Nanobody design against a DUF2007 domain-containing protein

The target was a DUF2007 domain-containing protein from uncultured Duncaniella sp.

Target sequence: MDLTCIAQFTNPVTADIARGMLENHGIRAIVDNGTILSVLPMPSAIGGARLMVFESDAQEALRLLGEHGDLE

Starting nanobody, numbered sequentially along the chain: QVQLQESGGGLVQAGGSLRLSCAASGRASSIKIMGWFRQAPGKEREFVAAIRWSSGDTKYVDSVKGRFTISRDNSKNTVYLEMNSLKPEDTAVYYCGATEVSIFDVDEPHLYPYWGQGTQVTVSS

Computed backbone of the complex, before any changes:
Amino acid sequence: MDLTCIAQFTNPVTADIARGMLENHGIRAIVDNGTILSVLPMPSAIGGARLMVFESDAQEALRLLGEHGDLE
Amino acid sequence: QVQLQESGGGLVQAGGSLRLSCAASGRASSIKIMGWFRQAPGKEREFVAAIRWSSGDTKYVDSVKGRFTISRDNSKNTVYLEMNSLKPEDTAVYYCGATEVSIFDVDEPHLYPYWGQGTQVTVSS
Repeated sequence: MDLTCIAQFTNPVTADIARGMLENHGIRAIVDNGTILSVLPMPSAIGGARLMVFESDAQEALRLLGEHGDLE
Repeated sequence: QVQLQESGGGLVQAGGSLRLSCAASGRASSIKIMGWFRQAPGKEREFVAAIRWSSGDTKYVDSVKGRFTISRDNSKNTVYLEMNSLKPEDTAVYYCGATEVSIFDVDEPHLYPYWGQGTQVTVSS
């Protein structure tokens, strides 16, 4: 099962709240705060936290994030 | 939920033009990105174009750059695909996708939770 990034947050507290919301709905989620490409500029990686889910859960997770739109 | 309805497909000769529309309804005001994808028989759904709703920023697959234009009408929650200089290899069912999350990889179909039923575009030689 492959992980995919469904959202990025500049505030890691917001990312963790989103992770918790997804887990409350039965979706396993991970917040990746690591700087895997810290020597290369990546707009999605600068100071941010990546919300990761299994690819098979991505569409349902994105629907849930849309329903809770003030988490972005 | 978000509902999407494509229209504007049809049969056209090579070199011709078509304009596709995708109207969003339901929770349409929350959409952040809309995109066009296409699927020919026996092939996977491939990215064509996408537009970010707030900024108007666009992305296209290289094979359609200069020929296709994606645009939006904020007042109608509708996105358009103007297709010019059509080629037989553009023949496919064209699908509209939408997401309420400002994703980075707009060309990845698995990051779009909402889809229309598609509209057929057939380009004869």

All structures and effects on binding were computed predictions, not measurements.

Trial 1. T99V, placed in the starting design, appeared favorable to predicted binding. In CDR3, Thr99 had only grazed target Leu62, whereas valine packed against it, and binder Ile103 joined in. Replacing a hydroxyl with a methyl probably suited this nonpolar spot, although binder Pro113 lost a backbone hydrogen bond to target Arg63. This design became the baseline.

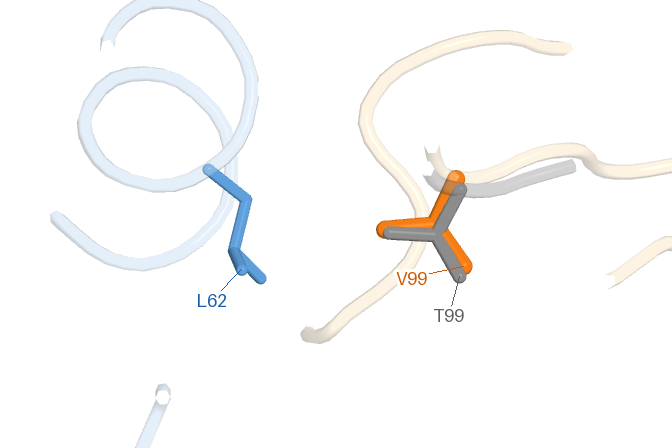
T99V beside target Leu62, with the old side chain gray, the new one orange and the target blue. In every panel, a dashed line is a polar contact in that particular model; the description keeps to bonds found in a majority of the models.

Trial 2. L111Y came out far behind the baseline in the prediction. Binder Leu111 had rested against target Leu62, and with tyrosine the nanobody could not be placed reliably. The larger, polar-tipped ring may not have fitted there.

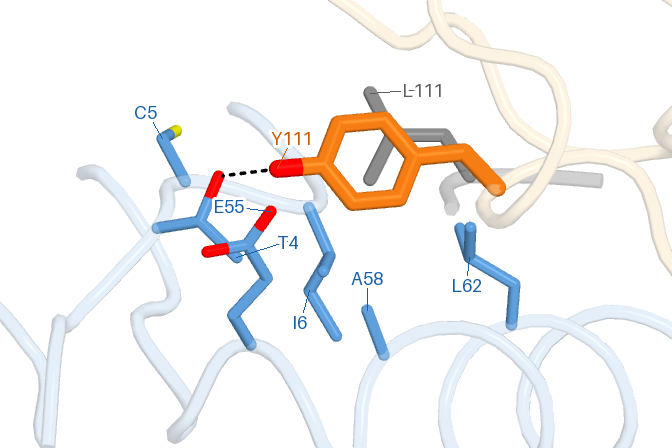
L111Y with target Thr4, Cys5, Ile6, Glu55, Ala58 and Leu62.

Trial 3. A quick pass on I103S suggested that it hurt predicted binding. Binder Ile103 had helped cover target Leu62, which a small polar serine would probably do poorly. The variant's pose was too uncertain to confirm this.

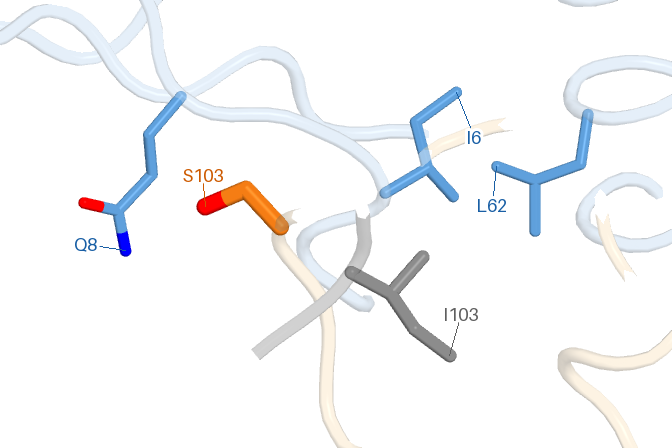
I103S laid onto the baseline pose, with target Ile6, Gln8 and Leu62.

Trial 4. The predicted affinity with Y114L trailed that of the baseline by a wide margin. Binder Tyr114 had lain against target Arg63, and no dependable complex emerged with leucine. An aromatic ring offers arginine a flat, electron-rich face, which may be why an aliphatic side chain could not stand in.

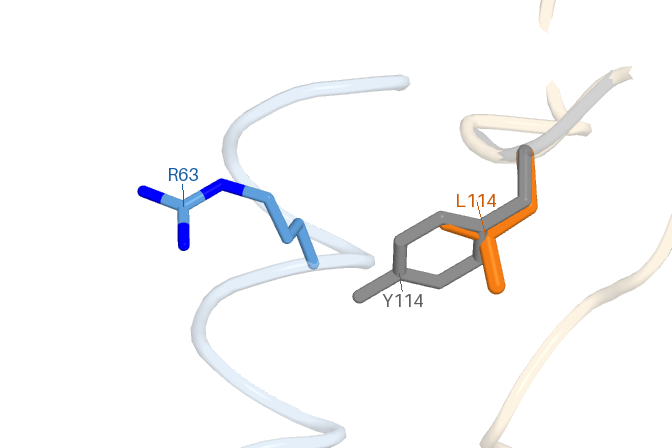
Y114L laid onto the baseline pose, with target Arg63.

Trial 5. As for V101L, the nanobody was predicted to bind much worse. Binder Val101 had touched both Leu62 and Leu65 on the target helix, while the variant's placement was uncertain. Leucine is also hydrophobic, so its extra length or different branching was the likelier problem.

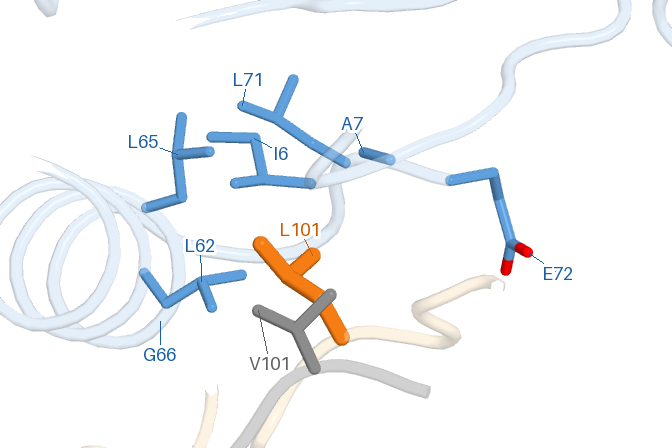
V101L with target residues including Ile6, Ala7, Leu62, Leu65 and Gly66.

Trial 6. K32F greatly weakened modelled binding to the target. Lys32, in CDR1, had no consistent partner on the target, yet phenylalanine left the pose unresolved. The contacts did not explain the loss.

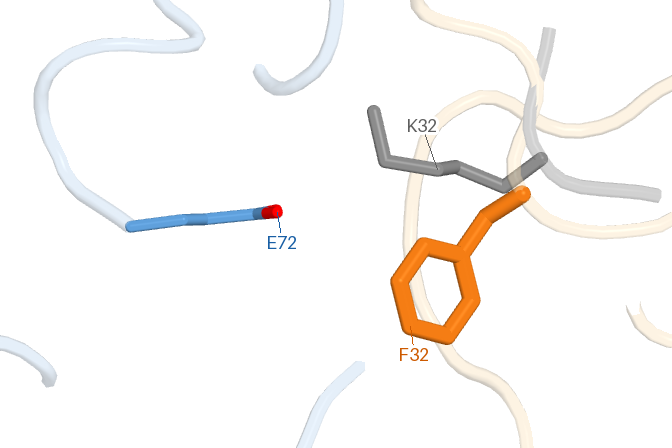
K32F with target Glu72.

Trial 7. E108K, placed in the baseline, seemed highly favorable to predicted binding. Neither side chain at this CDR3 position made steady contact, and binder His110 lost its hydrogen bond to target Glu55, so the contacts did not account for the gain. The target has more acidic than basic residues, and reversing a negative charge may have improved long-range attraction. E108K joined T99V in the baseline.

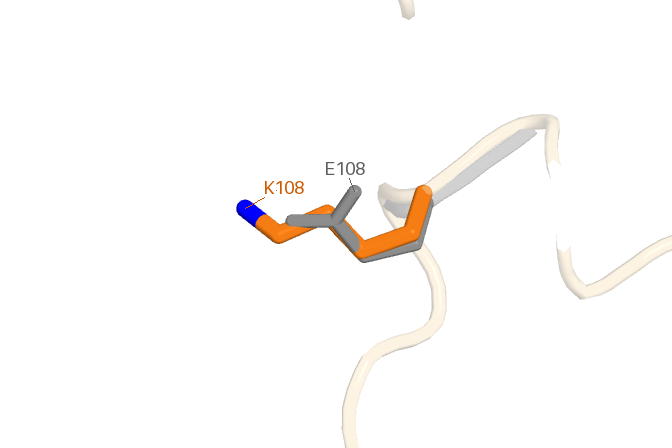
E108K, with no target residue near enough to draw.

Trial 8. V106T came out about level with the baseline in the prediction. Neither valine nor the similarly shaped threonine engaged the target from this CDR3 position, so the added hydroxyl probably mattered little. The change was not kept.

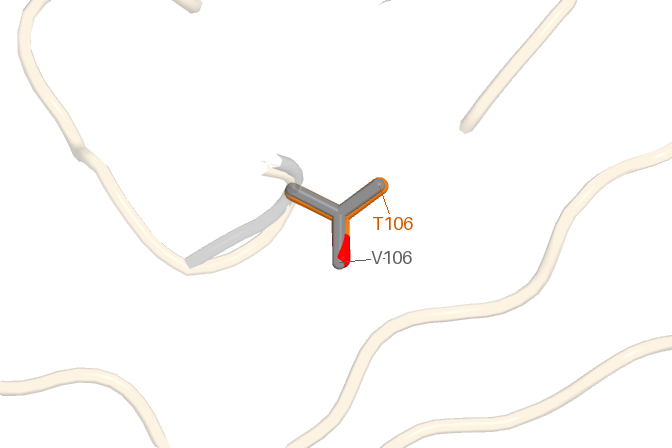
V106T, with no target residue near enough to draw.

Trial 9. A quick pass on V101T, P109A, L111G and P113I together suggested severe harm to predicted binding. Binder Val101, Leu111 and Pro113 had all contacted target Leu62, and Pro109 had made a backbone hydrogen bond to target Gln59. The variant had no trustworthy pose. Lost nonpolar surface and a looser loop were plausible causes, but no single change could be blamed.

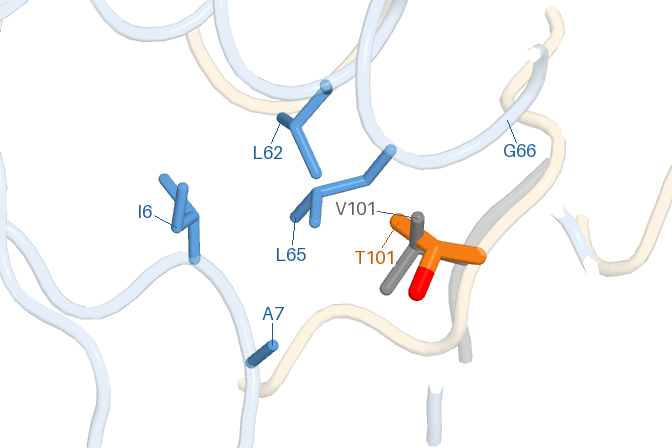
V101T laid onto the baseline pose, with target Ile6, Ala7, Leu62, Leu65 and Gly66.

Trial 10. With R27Y, E100S, L111W and P113D, computed affinity fell far short of the baseline. Binder Arg27, in CDR1, had touched target Glu67, and binder Glu100 had touched target Gly66. The other two changes put a bulky ring and a negative charge where nonpolar side chains had met target Leu62. Either might have been disruptive, but the pose was uncertain and the effects inseparable.

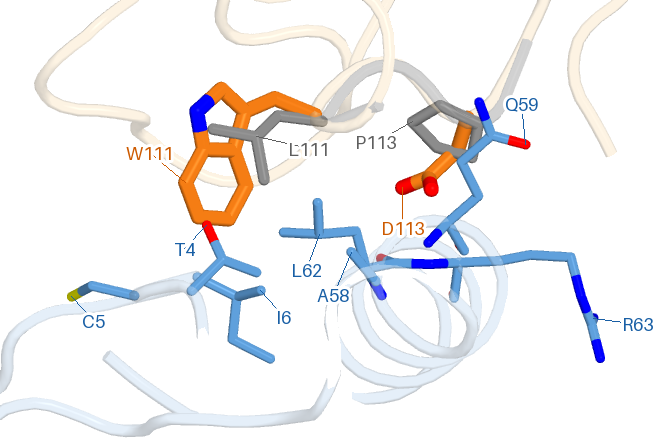
L111W and P113D laid onto the baseline pose, with target residues including Ile6, Gln59, Leu62 and Arg63.

Trial 11. As for I33V, M34T, S54R and S102F, the nanobody ended up with weaker predicted binding. Positions 33 and 34 in CDR1 and 54 in CDR2 had no lasting target contact before or after. Unlike Ser102, the new CDR3 phenylalanine brushed target Ile6 and Ala7, but neighboring binder Ile103 came off target Leu62. That may have been a poor trade.

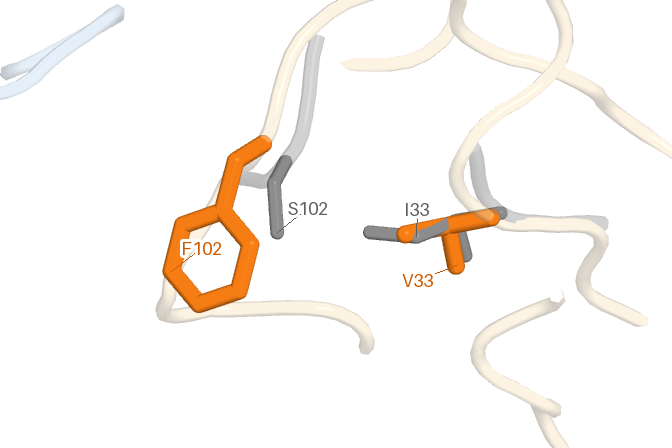
S102F and I33V, with no target residue near enough to draw.

Trial 12. M34T alone left predicted binding essentially unchanged and was not kept. Neither methionine nor threonine engaged the target. This suggested that the previous loss involved the other three changes, or the combination.

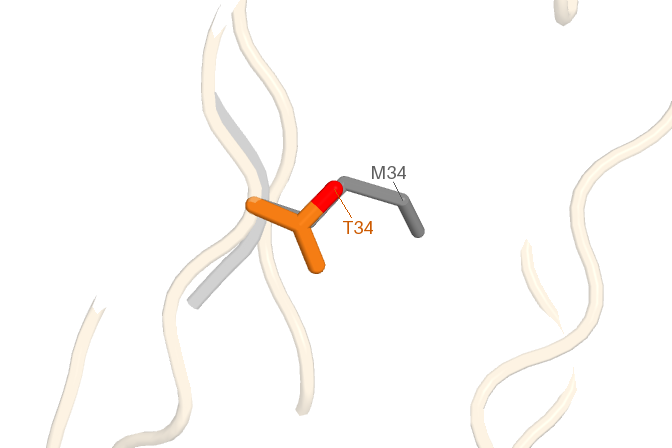
M34T, with no target residue near enough to draw.

Trial 13. E100Q, placed in the baseline, seemed inconsequential for predicted binding. Glutamine lay against target Gly66 as glutamate had, suggesting that this contact did not need a charge. The baseline retained Glu100.

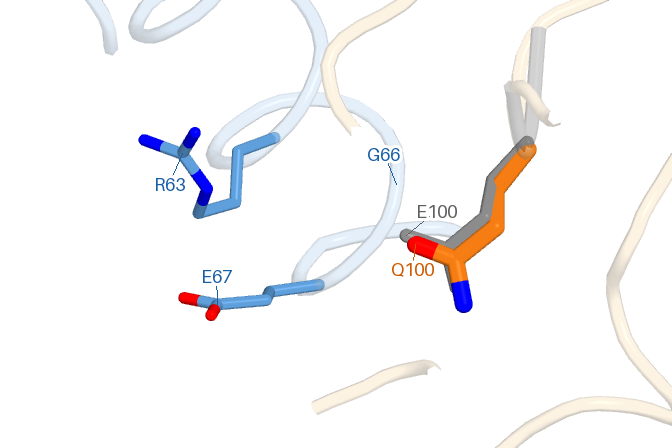
E100Q with target Arg63, Gly66 and Glu67.

Trial 14. V99N, E100P, P113N and Y114Q together were predicted to come out far behind the baseline. Polar amides replaced three binder side chains that had covered target Leu62 or Arg63, and proline constrained the backbone opposite target Gly66. No reliable arrangement was found. Lost packing was a likely cause, though the individual contributions were unknown.

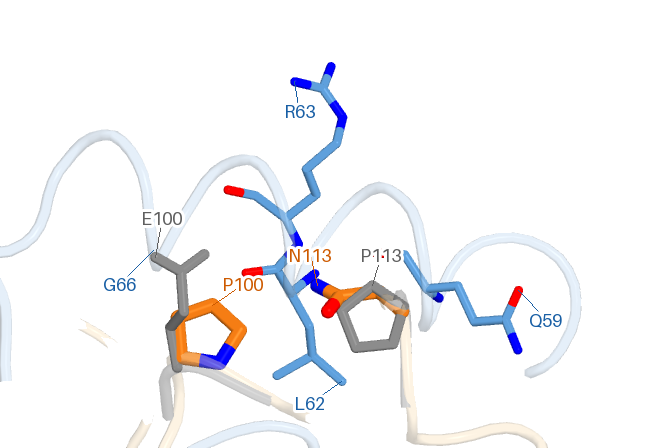
P113N and E100P laid onto the baseline pose, with target Gln59, Leu62, Arg63 and Gly66.

Trial 15. A quick pass on I103L indicated a large loss of predicted binding. Binder Ile103 had sat against target Leu62, and its isomer left the complex poorly defined. With serine also unfavorable, the position seemed to need isoleucine's branched shape as well as its hydrophobicity.

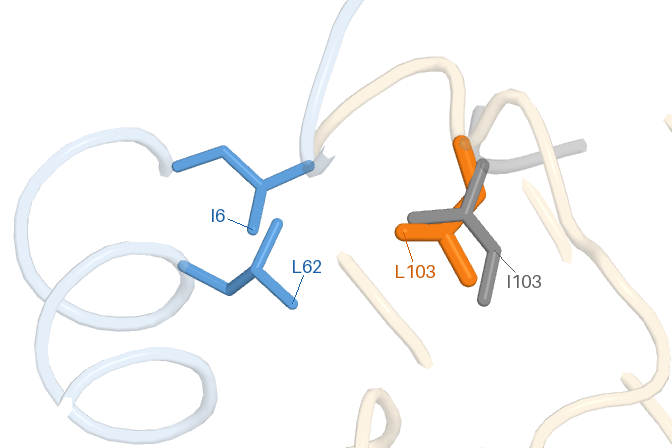
I103L with target Ile6 and Leu62.

Trial 16. The affinity expected from R27Q, L111F, Y112F and P113T trailed the baseline's by far, and the pose was unreliable. Binder Tyr112 had made a backbone hydrogen bond to target Gln59, which phenylalanine could in principle preserve. A ring at 111 or loss of the proline spanning target Gln59, Leu62 and Arg63 seemed likelier causes, though neither was isolated here from the other changes.

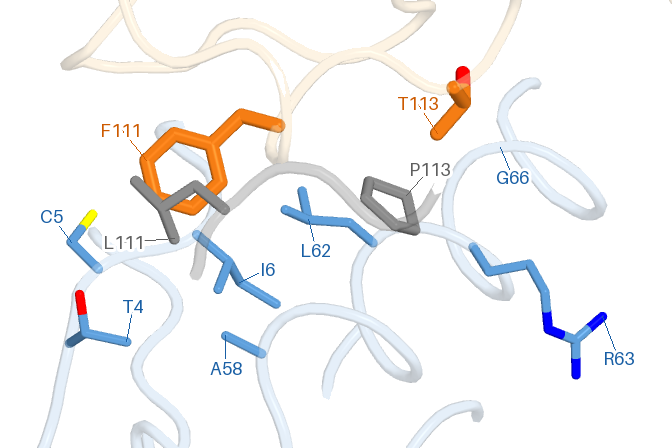
L111F and P113T with target residues including Ile6, Ala58, Leu62 and Arg63.

Trial 17. As for S54R, S102E, F104I and V106T, the nanobody was predicted to bind better. In CDR3, Phe104 had made no steady contact, whereas isoleucine settled against Gln8 on a target strand. The other three positions remained without regular partners. The new contact may have helped, but only V106T had been tried alone, with little effect, so credit could not be assigned. All four entered the baseline.

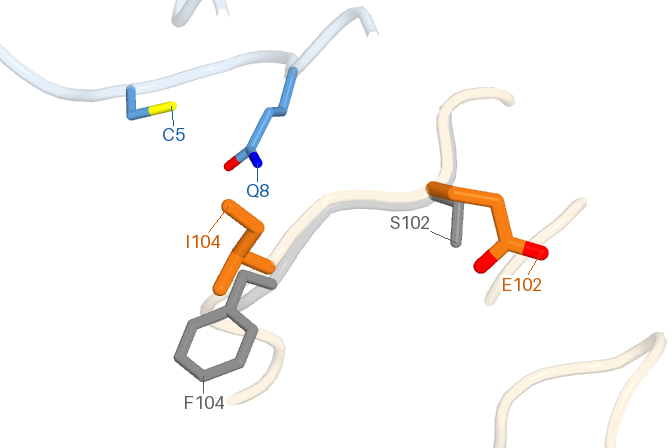
F104I and S102E with target Cys5 and Gln8.

Trial 18. I104W sharply weakened predicted binding to the target. Tryptophan contacted target Met42 instead of Gln8, and binder Pro109 picked up a backbone hydrogen bond to target Gln59. The large ring may have fitted poorly beside the strand, and the new contacts apparently did not compensate.

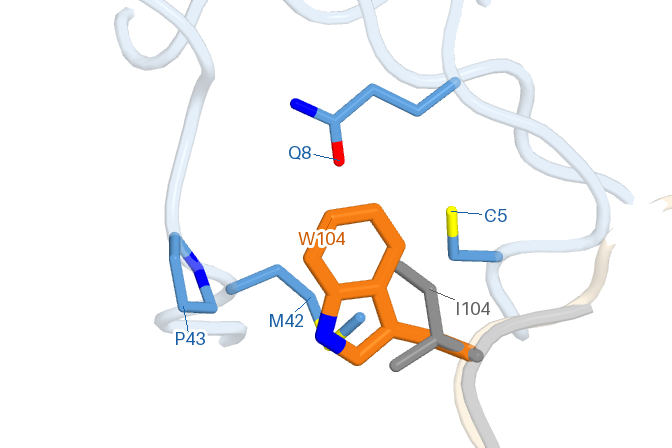
I104W with target Cys5, Gln8, Met42 and Pro43.

The best design came from trial 17 and carried S54R, T99V, S102E, F104I, V106T and E108K. It was predicted to bind far better than the starting nanobody, with a confidently modelled interface.

Final sequence: QVQLQESGGGLVQAGGSLRLSCAASGRASSIKIMGWFRQAPGKEREFVAAIRWRSGDTKYVDSVKGRFTISRDNSKNTVYLEMNSLKPEDTAVYYCGAVEVEIIDTDKPHLYPYWGQGTQVTVSS

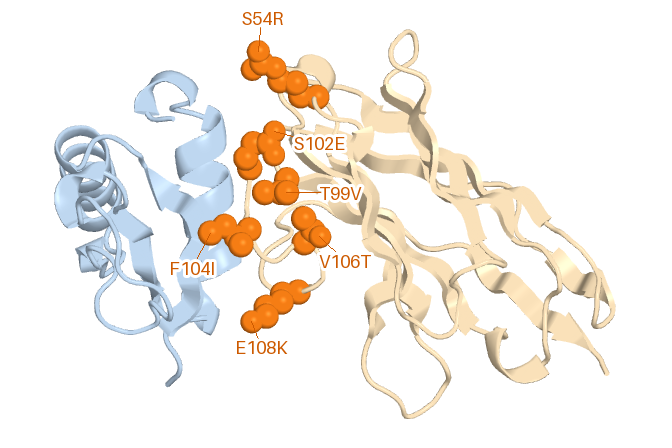
The final complex, with the target pale blue, the binder pale orange and side chains that differ from the start as orange spheres.

The predictions favored a CDR3 that surrounded target Leu62 with closely fitted nonpolar side chains: Val99, Val101, Ile103, Leu111 and Pro113. They also favored tyrosine at binder position 114 against target Arg63, and isoleucine over tryptophan at 104 beside target Gln8. Binder His110 hydrogen-bonded to target Thr4, and binder Tyr112 kept a backbone hydrogen bond to target Gln59, though neither was varied alone. Binder position 100 accepted glutamate or glutamine against target Gly66, and outside the direct contacts, lysine was much preferred to glutamate at 108.

The changes to avoid, according to the predictions, were aromatic rings at binder position 111, leucine at 101, 103 or 114, phenylalanine at 32, and polar replacements in the cluster around target Leu62. In that cluster, shape appeared to matter as much as hydrophobicity.